# Reading an antibody interface on haloalkane dehalogenase

The surface in question lies on the AB hydrolase-1 domain of haloalkane dehalogenase, where a helix runs through a short, largely nonpolar loop into a strand, with a second helix nearby. An antibody Fv covers it using a heavy chain (HC) and a light chain (LC). Every structure and binding outcome here is predicted by computation, and none is measured.

Target sequence: PVVLFLHGNPTSSHIWRNILPLVSPVAHCIAPDLIGFGQSGKPDIAYRFFDHVRYLDAFIEQRGVTSAYLVAQDWGTALAFHLAARRPDFVRGLAFMEFIRPMPTWQDFHH

Starting Fv: VH: QVQLVQSGAEVKKPGASVKVSCKGSGYTFSYLAIHWVRQAPGQRLEWIGEIDPEYGYIKYNQKFKGRVTLTVDISASTAYMELSSLRSEDTAVYYCARPLEPDEDPGSMSIWGQGTLVTVSS VL: DVVMTQSPLSLPVTPGEPASISCRSSQSVLEFLGETFLNWYLQKPGQSPQLLIYGASNRASGVPDRFSGSGSGTDFTLKISRVEAEDVGVYYCMQKNLLSITFGQGTKVEIK

Numbering is sequential along each chain. Binder residues carry HC or LC, and all others belong to the target. Each design is built on and compared with the current lead, initially the starting Fv.

## HC D103Y and LC N97L

Q: Do HC D103Y and LC N97L compromise recognition of the target?

A: Yes, predicted recognition suffers. HC Asp103 in CDR-H3 only grazes Pro1 and Val2, as LC Asn97 in CDR-L3 does Pro25. The variant has no reliable modelled placement, so contacts cannot explain the loss.

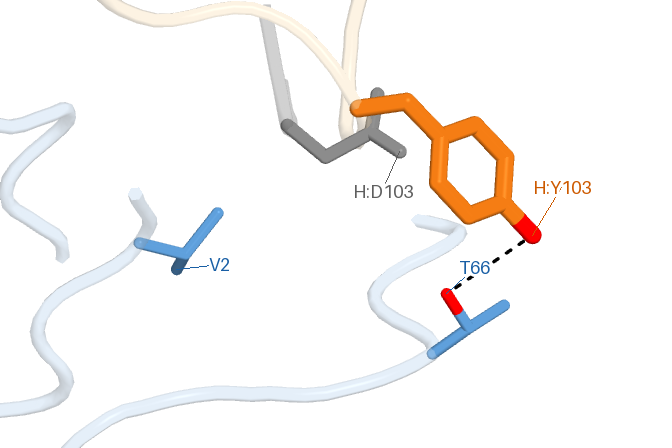
HC D103Y near Val2 and Thr66, with the old side chain gray, the new one orange and target residues blue. Each close-up shows one of several predicted models, with close polar atoms joined by dashes; the description keeps to bonds found in a majority of the models.

## HC Y55F and HC E104Y

Q: Is HC Y55F with HC E104Y affinity-enhancing, affinity-reducing or neutral?

A: Neutral, as modelled. HC Tyr55 in CDR-H2 rests against Leu20, Ile30 and Ala31 and hydrogen-bonds to the Ala31 backbone. Phenylalanine, lacking the hydroxyl, lies against Leu20 and Cys29, suggesting that the bond is dispensable. HC position 104 skims Pro1 either way. Neither mutation is kept.

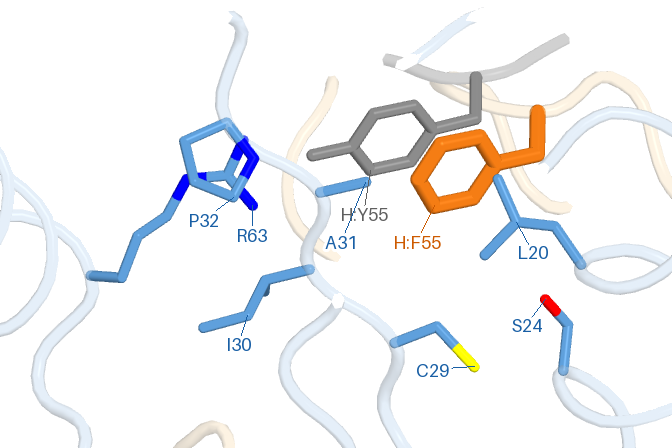
HC Y55F among target residues including Leu20, Cys29, Ile30 and Ala31.

## HC Y57Q and LC K96W

Q: What is the binding consequence of HC Y57Q with LC K96W?

A: Reduced binding is predicted. In the current lead, HC Tyr57 in CDR-H2 meets Ser24 and LC Lys96 in CDR-L3 meets Pro25. The variant cannot be placed with confidence, leaving the cause unresolved.

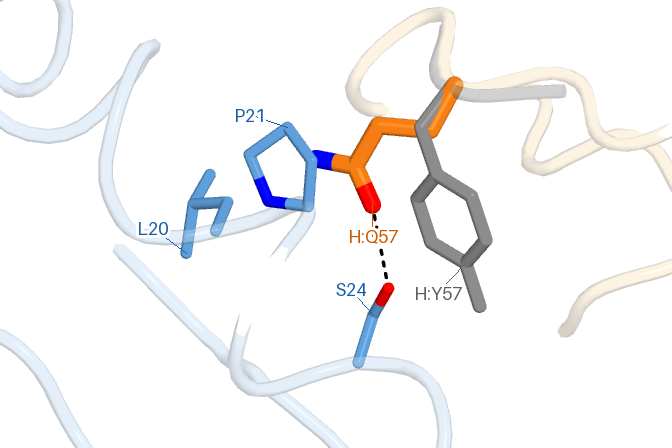
HC Y57Q beside target Leu20, Pro21 and Ser24.

## HC Y57T

Q: Your verdict on HC Y57T: tighter, looser or the same?

A: About the same, by prediction. Tyrosine leans on Ser24, whereas the shorter threonine hardly reaches Pro21 and Ser24. The ring seems to contribute little, and the current lead stays.

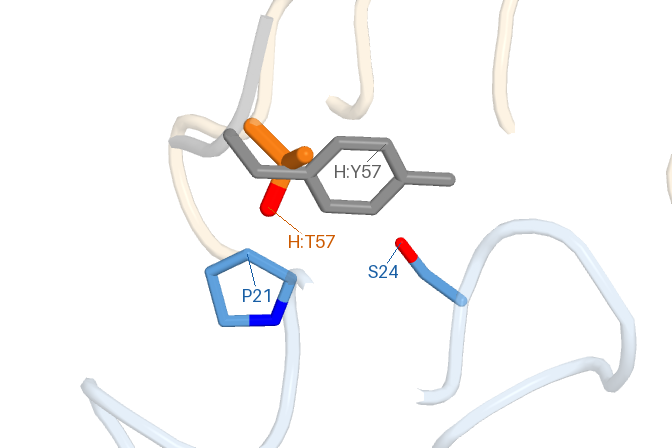
HC Y57T beside target Pro21 and Ser24.

## LC K96R

Q: Does LC K96R compromise recognition?

A: No, predicted recognition improves, and the mutation is carried forward. Both side chains lie against Pro25. Nearby, LC Phe32 gains Val23 while LC Leu98 loses Pro25. Arginine's flat guanidinium may suit the proline ring in this setting, but the contacts offer no clear explanation.

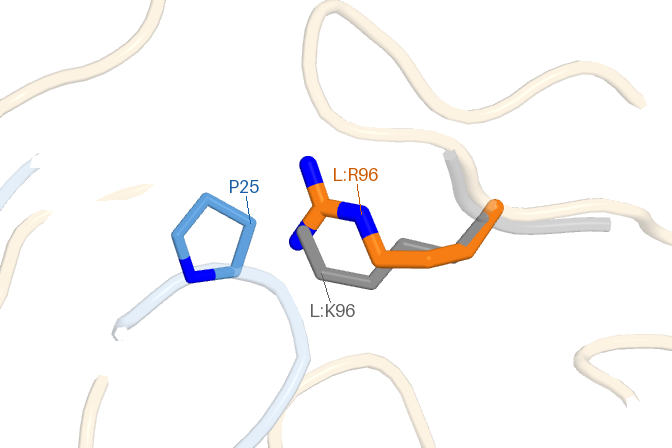
LC K96R beside target Pro25.

## HC Y57I and HC P102Y

Q: How would you classify HC Y57I with HC P102Y: affinity-enhancing, affinity-reducing or neutral?

A: Affinity-enhancing in the prediction, and both join the current lead. In CDR-H3, HC Pro102 meets only His28. Tyrosine spans Val2, His28, Ile30 and Val65 and hydrogen-bonds to Arg63, matching a broad ring to a mostly nonpolar patch with a polar rim. HC Ile57 trades Ser24 for the hydrophobic Leu20 and Pro21.

Elsewhere, HC Lys59 gains a hydrogen bond to the Pro21 backbone and the HC Glu104 backbone gains one to His28, while bonds to Gln62 and Thr66 disappear. Neither mutation can take sole credit.

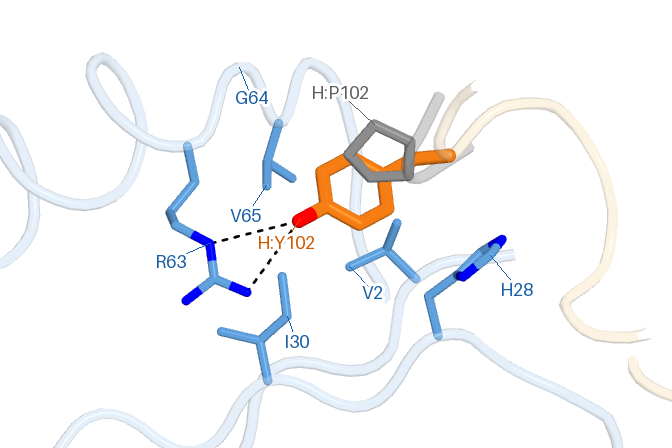
HC P102Y among target Val2, His28, Ile30, Arg63, Gly64 and Val65.

## HC Y102L and LC R96K

Q: What do HC Y102L and LC R96K together mean for binding?

A: Greatly reduced binding, as computed. HC Leu102 touches His28 and Arg63 and bonds to His28 through its backbone, but gives up Val2, Ile30, Val65 and the hydrogen bond to Arg63. LC Lys96 still meets Pro25. The lost tyrosine contacts are a plausible cause, though this pair cannot separate the effects.

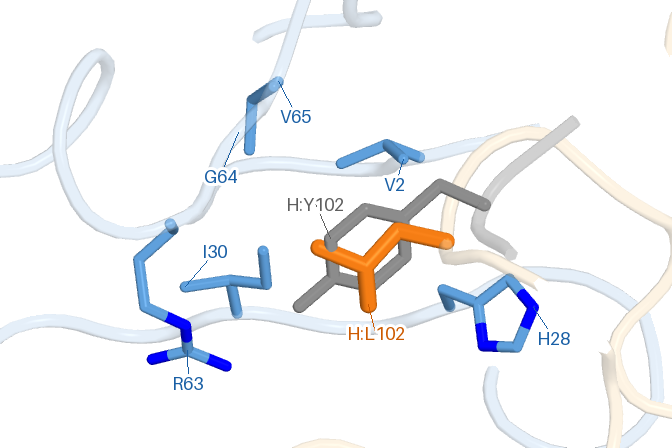
HC Y102L with target residues including Val2, His28, Ile30 and Arg63.

## HC E101N and HC D105P

Q: Tighter, looser or the same with HC E101N and HC D105P?

A: Slightly tighter in the model, so both are kept. These CDR-H3 positions only brush His28 before and after, so contacts do not explain the gain. Removing negative charge might subtly alter the loop.

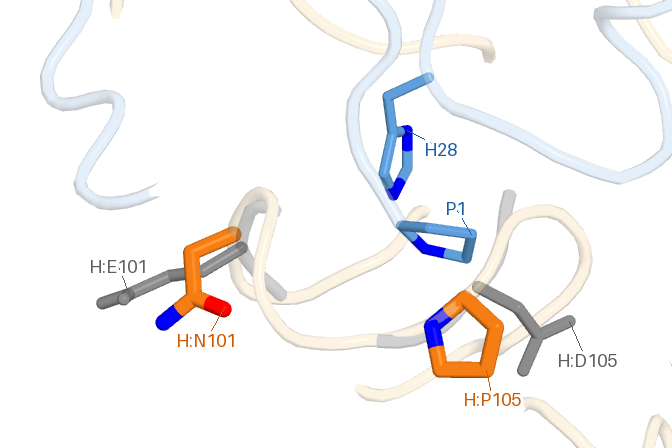
HC D105P and HC E101N near target Pro1 and His28.

## HC Y55L and HC Y102K

Q: Is recognition compromised by HC Y55L with HC Y102K?

A: Yes, it is predicted to weaken. HC Leu55 touches Cys29 in place of Leu20, Ile30 and Ala31. HC Lys102 retains Val2 and His28 but loses Ile30, Arg63 and Val65, and its positive charge may sit poorly near Arg63. Either mutation could be responsible.

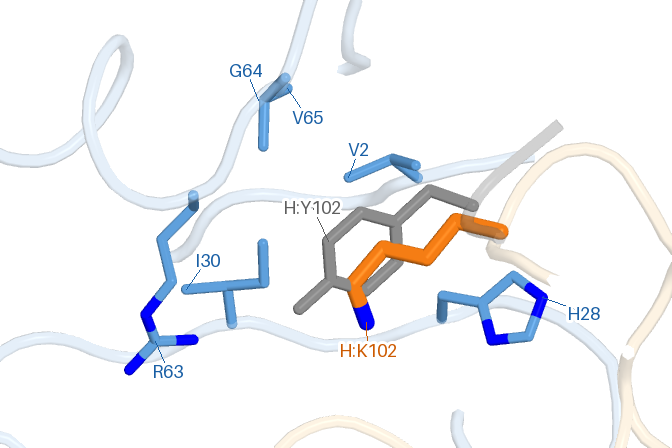
HC Y102K with target residues including Val2, His28, Ile30 and Arg63.

## HC I58T and HC D103S

Q: Do HC I58T and HC D103S enhance affinity, reduce it or prove neutral?

A: The prediction is neutral, and neither is adopted. HC position 58 has no lasting target contact with either side chain, and HC Ser103 gives up only a faint touch on Thr66. HC Tyr55 loses Ile30 without evident cost.

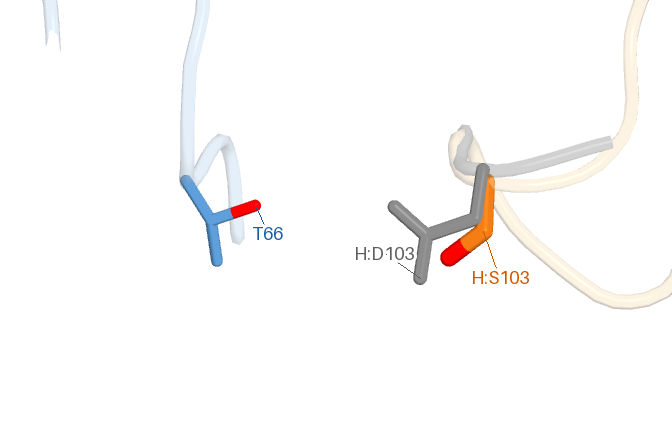
HC D103S near target Thr66.

## HC L32F and HC N101S

Q: How would you summarise binding after HC L32F and HC N101S?

A: Essentially unaltered in the model, so the current lead stands. HC Leu32 in CDR-H1 grazes His28, and the larger phenylalanine finds no stable partner. HC Ser101, like asparagine, stays at the fringe of His28.

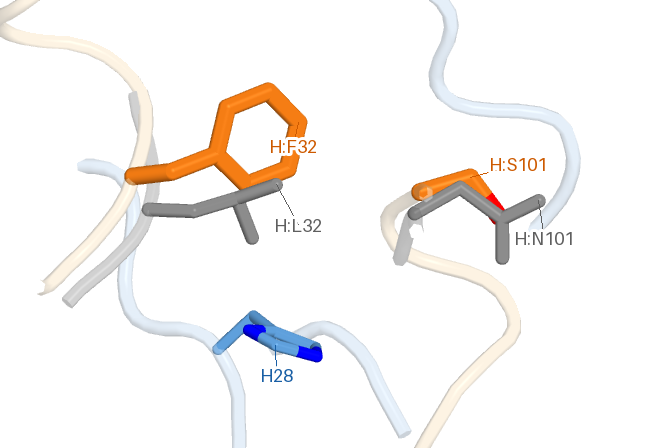
HC N101S and HC L32F near target His28.

## HC Y55M

Q: What is the verdict on HC Y55M: tighter, looser or the same?

A: Much the same predicted binding, and tyrosine stays. Methionine keeps Ile30 and Ala31 while losing Leu20 and the backbone hydrogen bond. A flexible hydrophobic chain apparently serves about as well as a ring here.

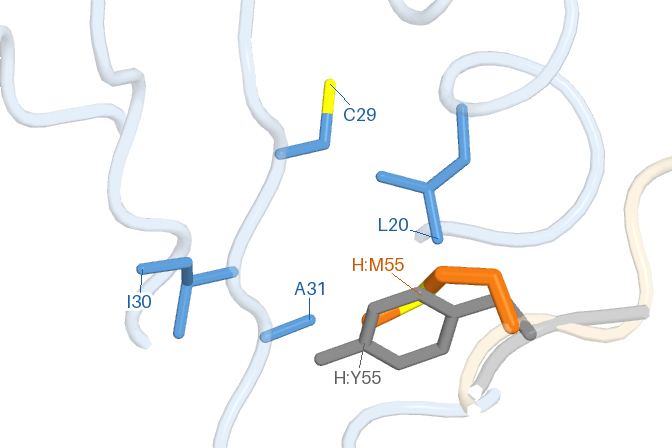
HC Y55M among target Leu20, Cys29, Ile30 and Ala31.

## HC K59S and HC D103Q

Q: Do HC K59S and HC D103Q compromise recognition?

A: No, computed recognition is essentially unaffected, and neither is kept. In CDR-H2, HC Ser59 loses lysine's hydrogen bond to the Pro21 backbone, while HC Gln103 turns a faint contact with Thr66 into a hydrogen bond. These changes may cancel, or both may matter little.

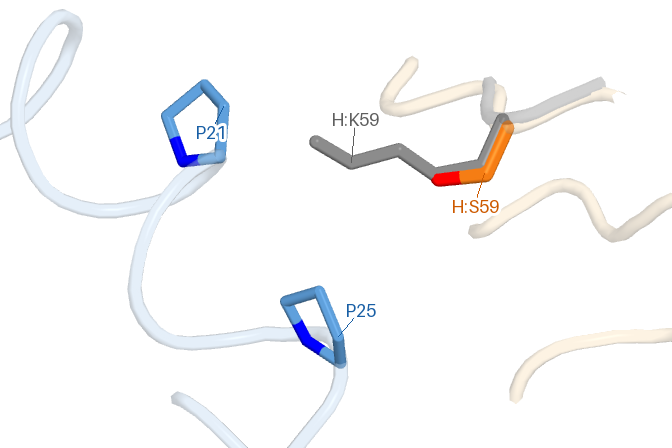
HC K59S near target Pro21 and Pro25.

## HC K59W and HC P106F

Q: Is HC K59W with HC P106F affinity-enhancing, affinity-reducing or neutral?

A: Strongly affinity-reducing, by prediction. HC Trp59 exchanges the Pro21 bond for contact with Pro25. In CDR-H3, HC Phe106 keeps proline's hold on Pro25 through His28 and adds Ser24. These contacts do not explain so large a drop, but proline's rigid backbone may help shape the loop.

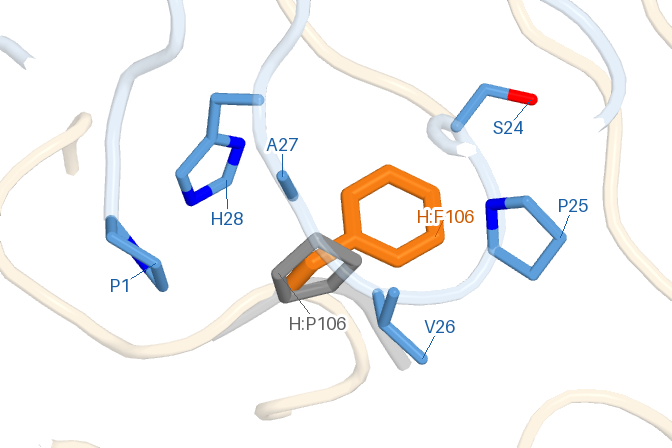
HC P106F with target Pro1 and the stretch from Ser24 to His28.

## HC L32H and LC R96Y

Q: What happens to binding with HC L32H and LC R96Y?

A: Predicted binding is reduced. HC His32 loses a marginal touch on His28, and LC Tyr96 only skims Pro25, where arginine sits snugly. HC Pro106 also loses Pro25, and LC Leu33 and LC Glu35 leave Pro1. An aromatic at LC position 96 may disturb the fit, though it is not tested alone.

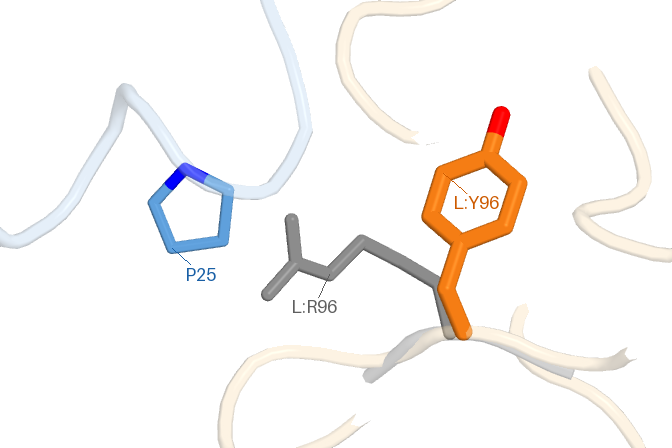
LC R96Y beside target Pro25.

## HC I58T and HC P105N

Q: Do HC I58T and HC P105N make binding tighter, looser or the same?

A: About the same, as modelled, and neither is retained. HC Thr58 remains off the interface, and HC Asn105 brushes His28 as proline does. Contacts with Ile30, Pro25 and Pro1 slip elsewhere, yet proline seems unnecessary at this position.

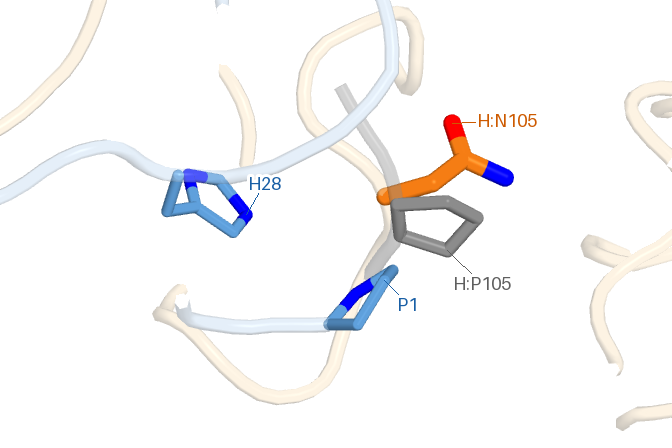
HC P105N near target Pro1 and His28.

## HC I57M and HC K59W

Q: Does pairing HC I57M with HC K59W compromise recognition?

A: No, predicted recognition holds level, and the current lead stays. HC Met57 keeps Leu20 and Pro21 and adds Ser24. HC Trp59 replaces the backbone bond by lying across Pro21, Ser24 and Pro25. Its tolerance here points toward HC P106F as the likelier source of the earlier drop.

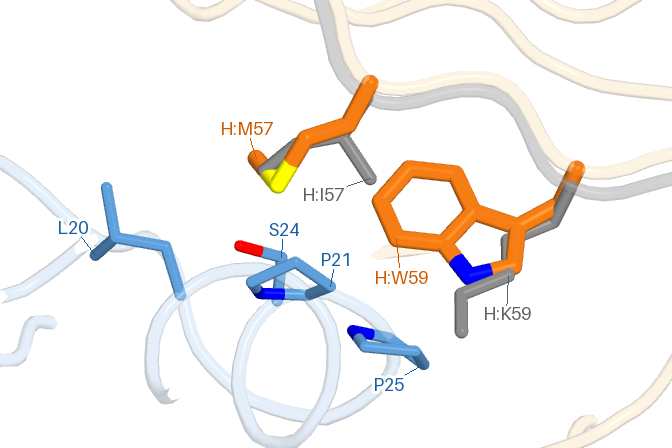
HC I57M and HC K59W beside target Leu20, Pro21, Ser24 and Pro25.

## HC Y102L and LC R96K, revisited

Q: With HC Asn101 and HC Pro105 now present, are HC Y102L and LC R96K affinity-enhancing, affinity-reducing or neutral?

A: Affinity-reducing, as computed. HC Leu102 reaches Val2, His28 and Val65 but loses Ile30 and Arg63, and it has no hydroxyl to offer. LC Lys96 still rests on Pro25.

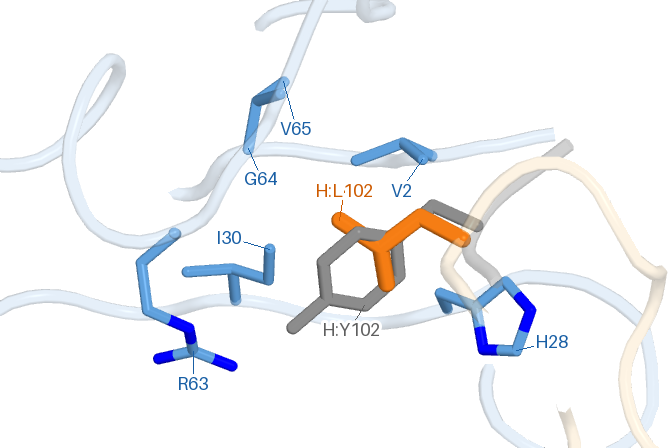
HC Y102L among target Val2, His28, Ile30, Arg63, Gly64 and Val65.

## LC R96K

Q: What is the binding consequence of LC R96K alone?

A: Essentially unaltered predicted binding, and arginine stays. Lysine keeps Pro25, although HC Lys59 loses its Pro21 bond and LC Leu98 leaves Val26. Arginine's earlier advantage therefore seems to depend on context, and the preceding design's loss points to HC Y102L.

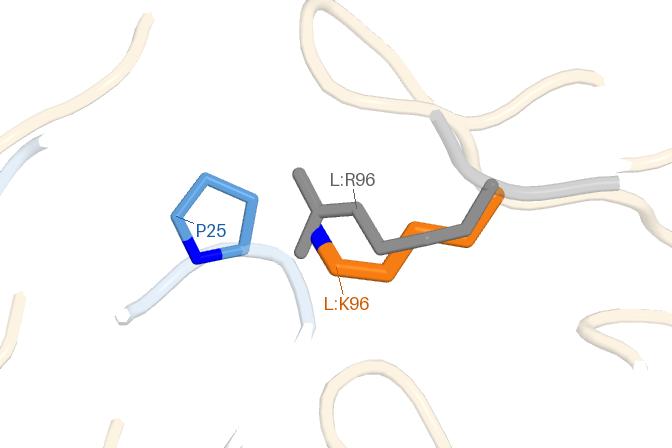
LC R96K beside target Pro25.

## What the target asks of a binder

The best design overall carries LC K96R with HC Y57I, HC E101N, HC P102Y and HC D105P. Its predicted binding is far better than that of the starting Fv, and its interface is modelled with moderate confidence.

Final Fv: VH: QVQLVQSGAEVKKPGASVKVSCKGSGYTFSYLAIHWVRQAPGQRLEWIGEIDPEYGIIKYNQKFKGRVTLTVDISASTAYMELSSLRSEDTAVYYCARPLNYDEPPGSMSIWGQGTLVTVSS VL: DVVMTQSPLSLPVTPGEPASISCRSSQSVLEFLGETFLNWYLQKPGQSPQLLIYGASNRASGVPDRFSGSGSGTDFTLKISRVEAEDVGVYYCMQRNLLSITFGQGTKVEIK

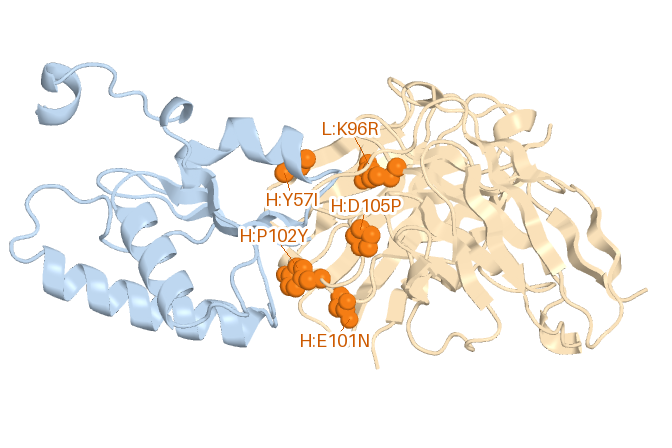
The whole final complex, with the target pale blue, the binder pale orange and side chains that differ from the start as orange spheres.

The predictions most clearly favor tyrosine at HC position 102, covering Val2, His28, Ile30 and Val65 while hydrogen-bonding to Arg63, which also forms a salt bridge with HC Glu54. Around Leu20 they are more permissive: tyrosine, phenylalanine or methionine serves at HC position 55, and a nonpolar isoleucine or methionine suits HC position 57.

Along the loop from Pro25 to Ala27, they favor HC Pro106 and arginine or lysine at LC position 96, with LC Phe32, LC Phe37 and LC Leu98 gathered around Val26. HC positions 58, 59, 101, 103 and 105 allow some variation.

The predictions argue against leucine at HC position 102. On the weaker evidence of paired mutations, they also disfavor lysine there and bulky aromatics at HC position 106 or LC position 96.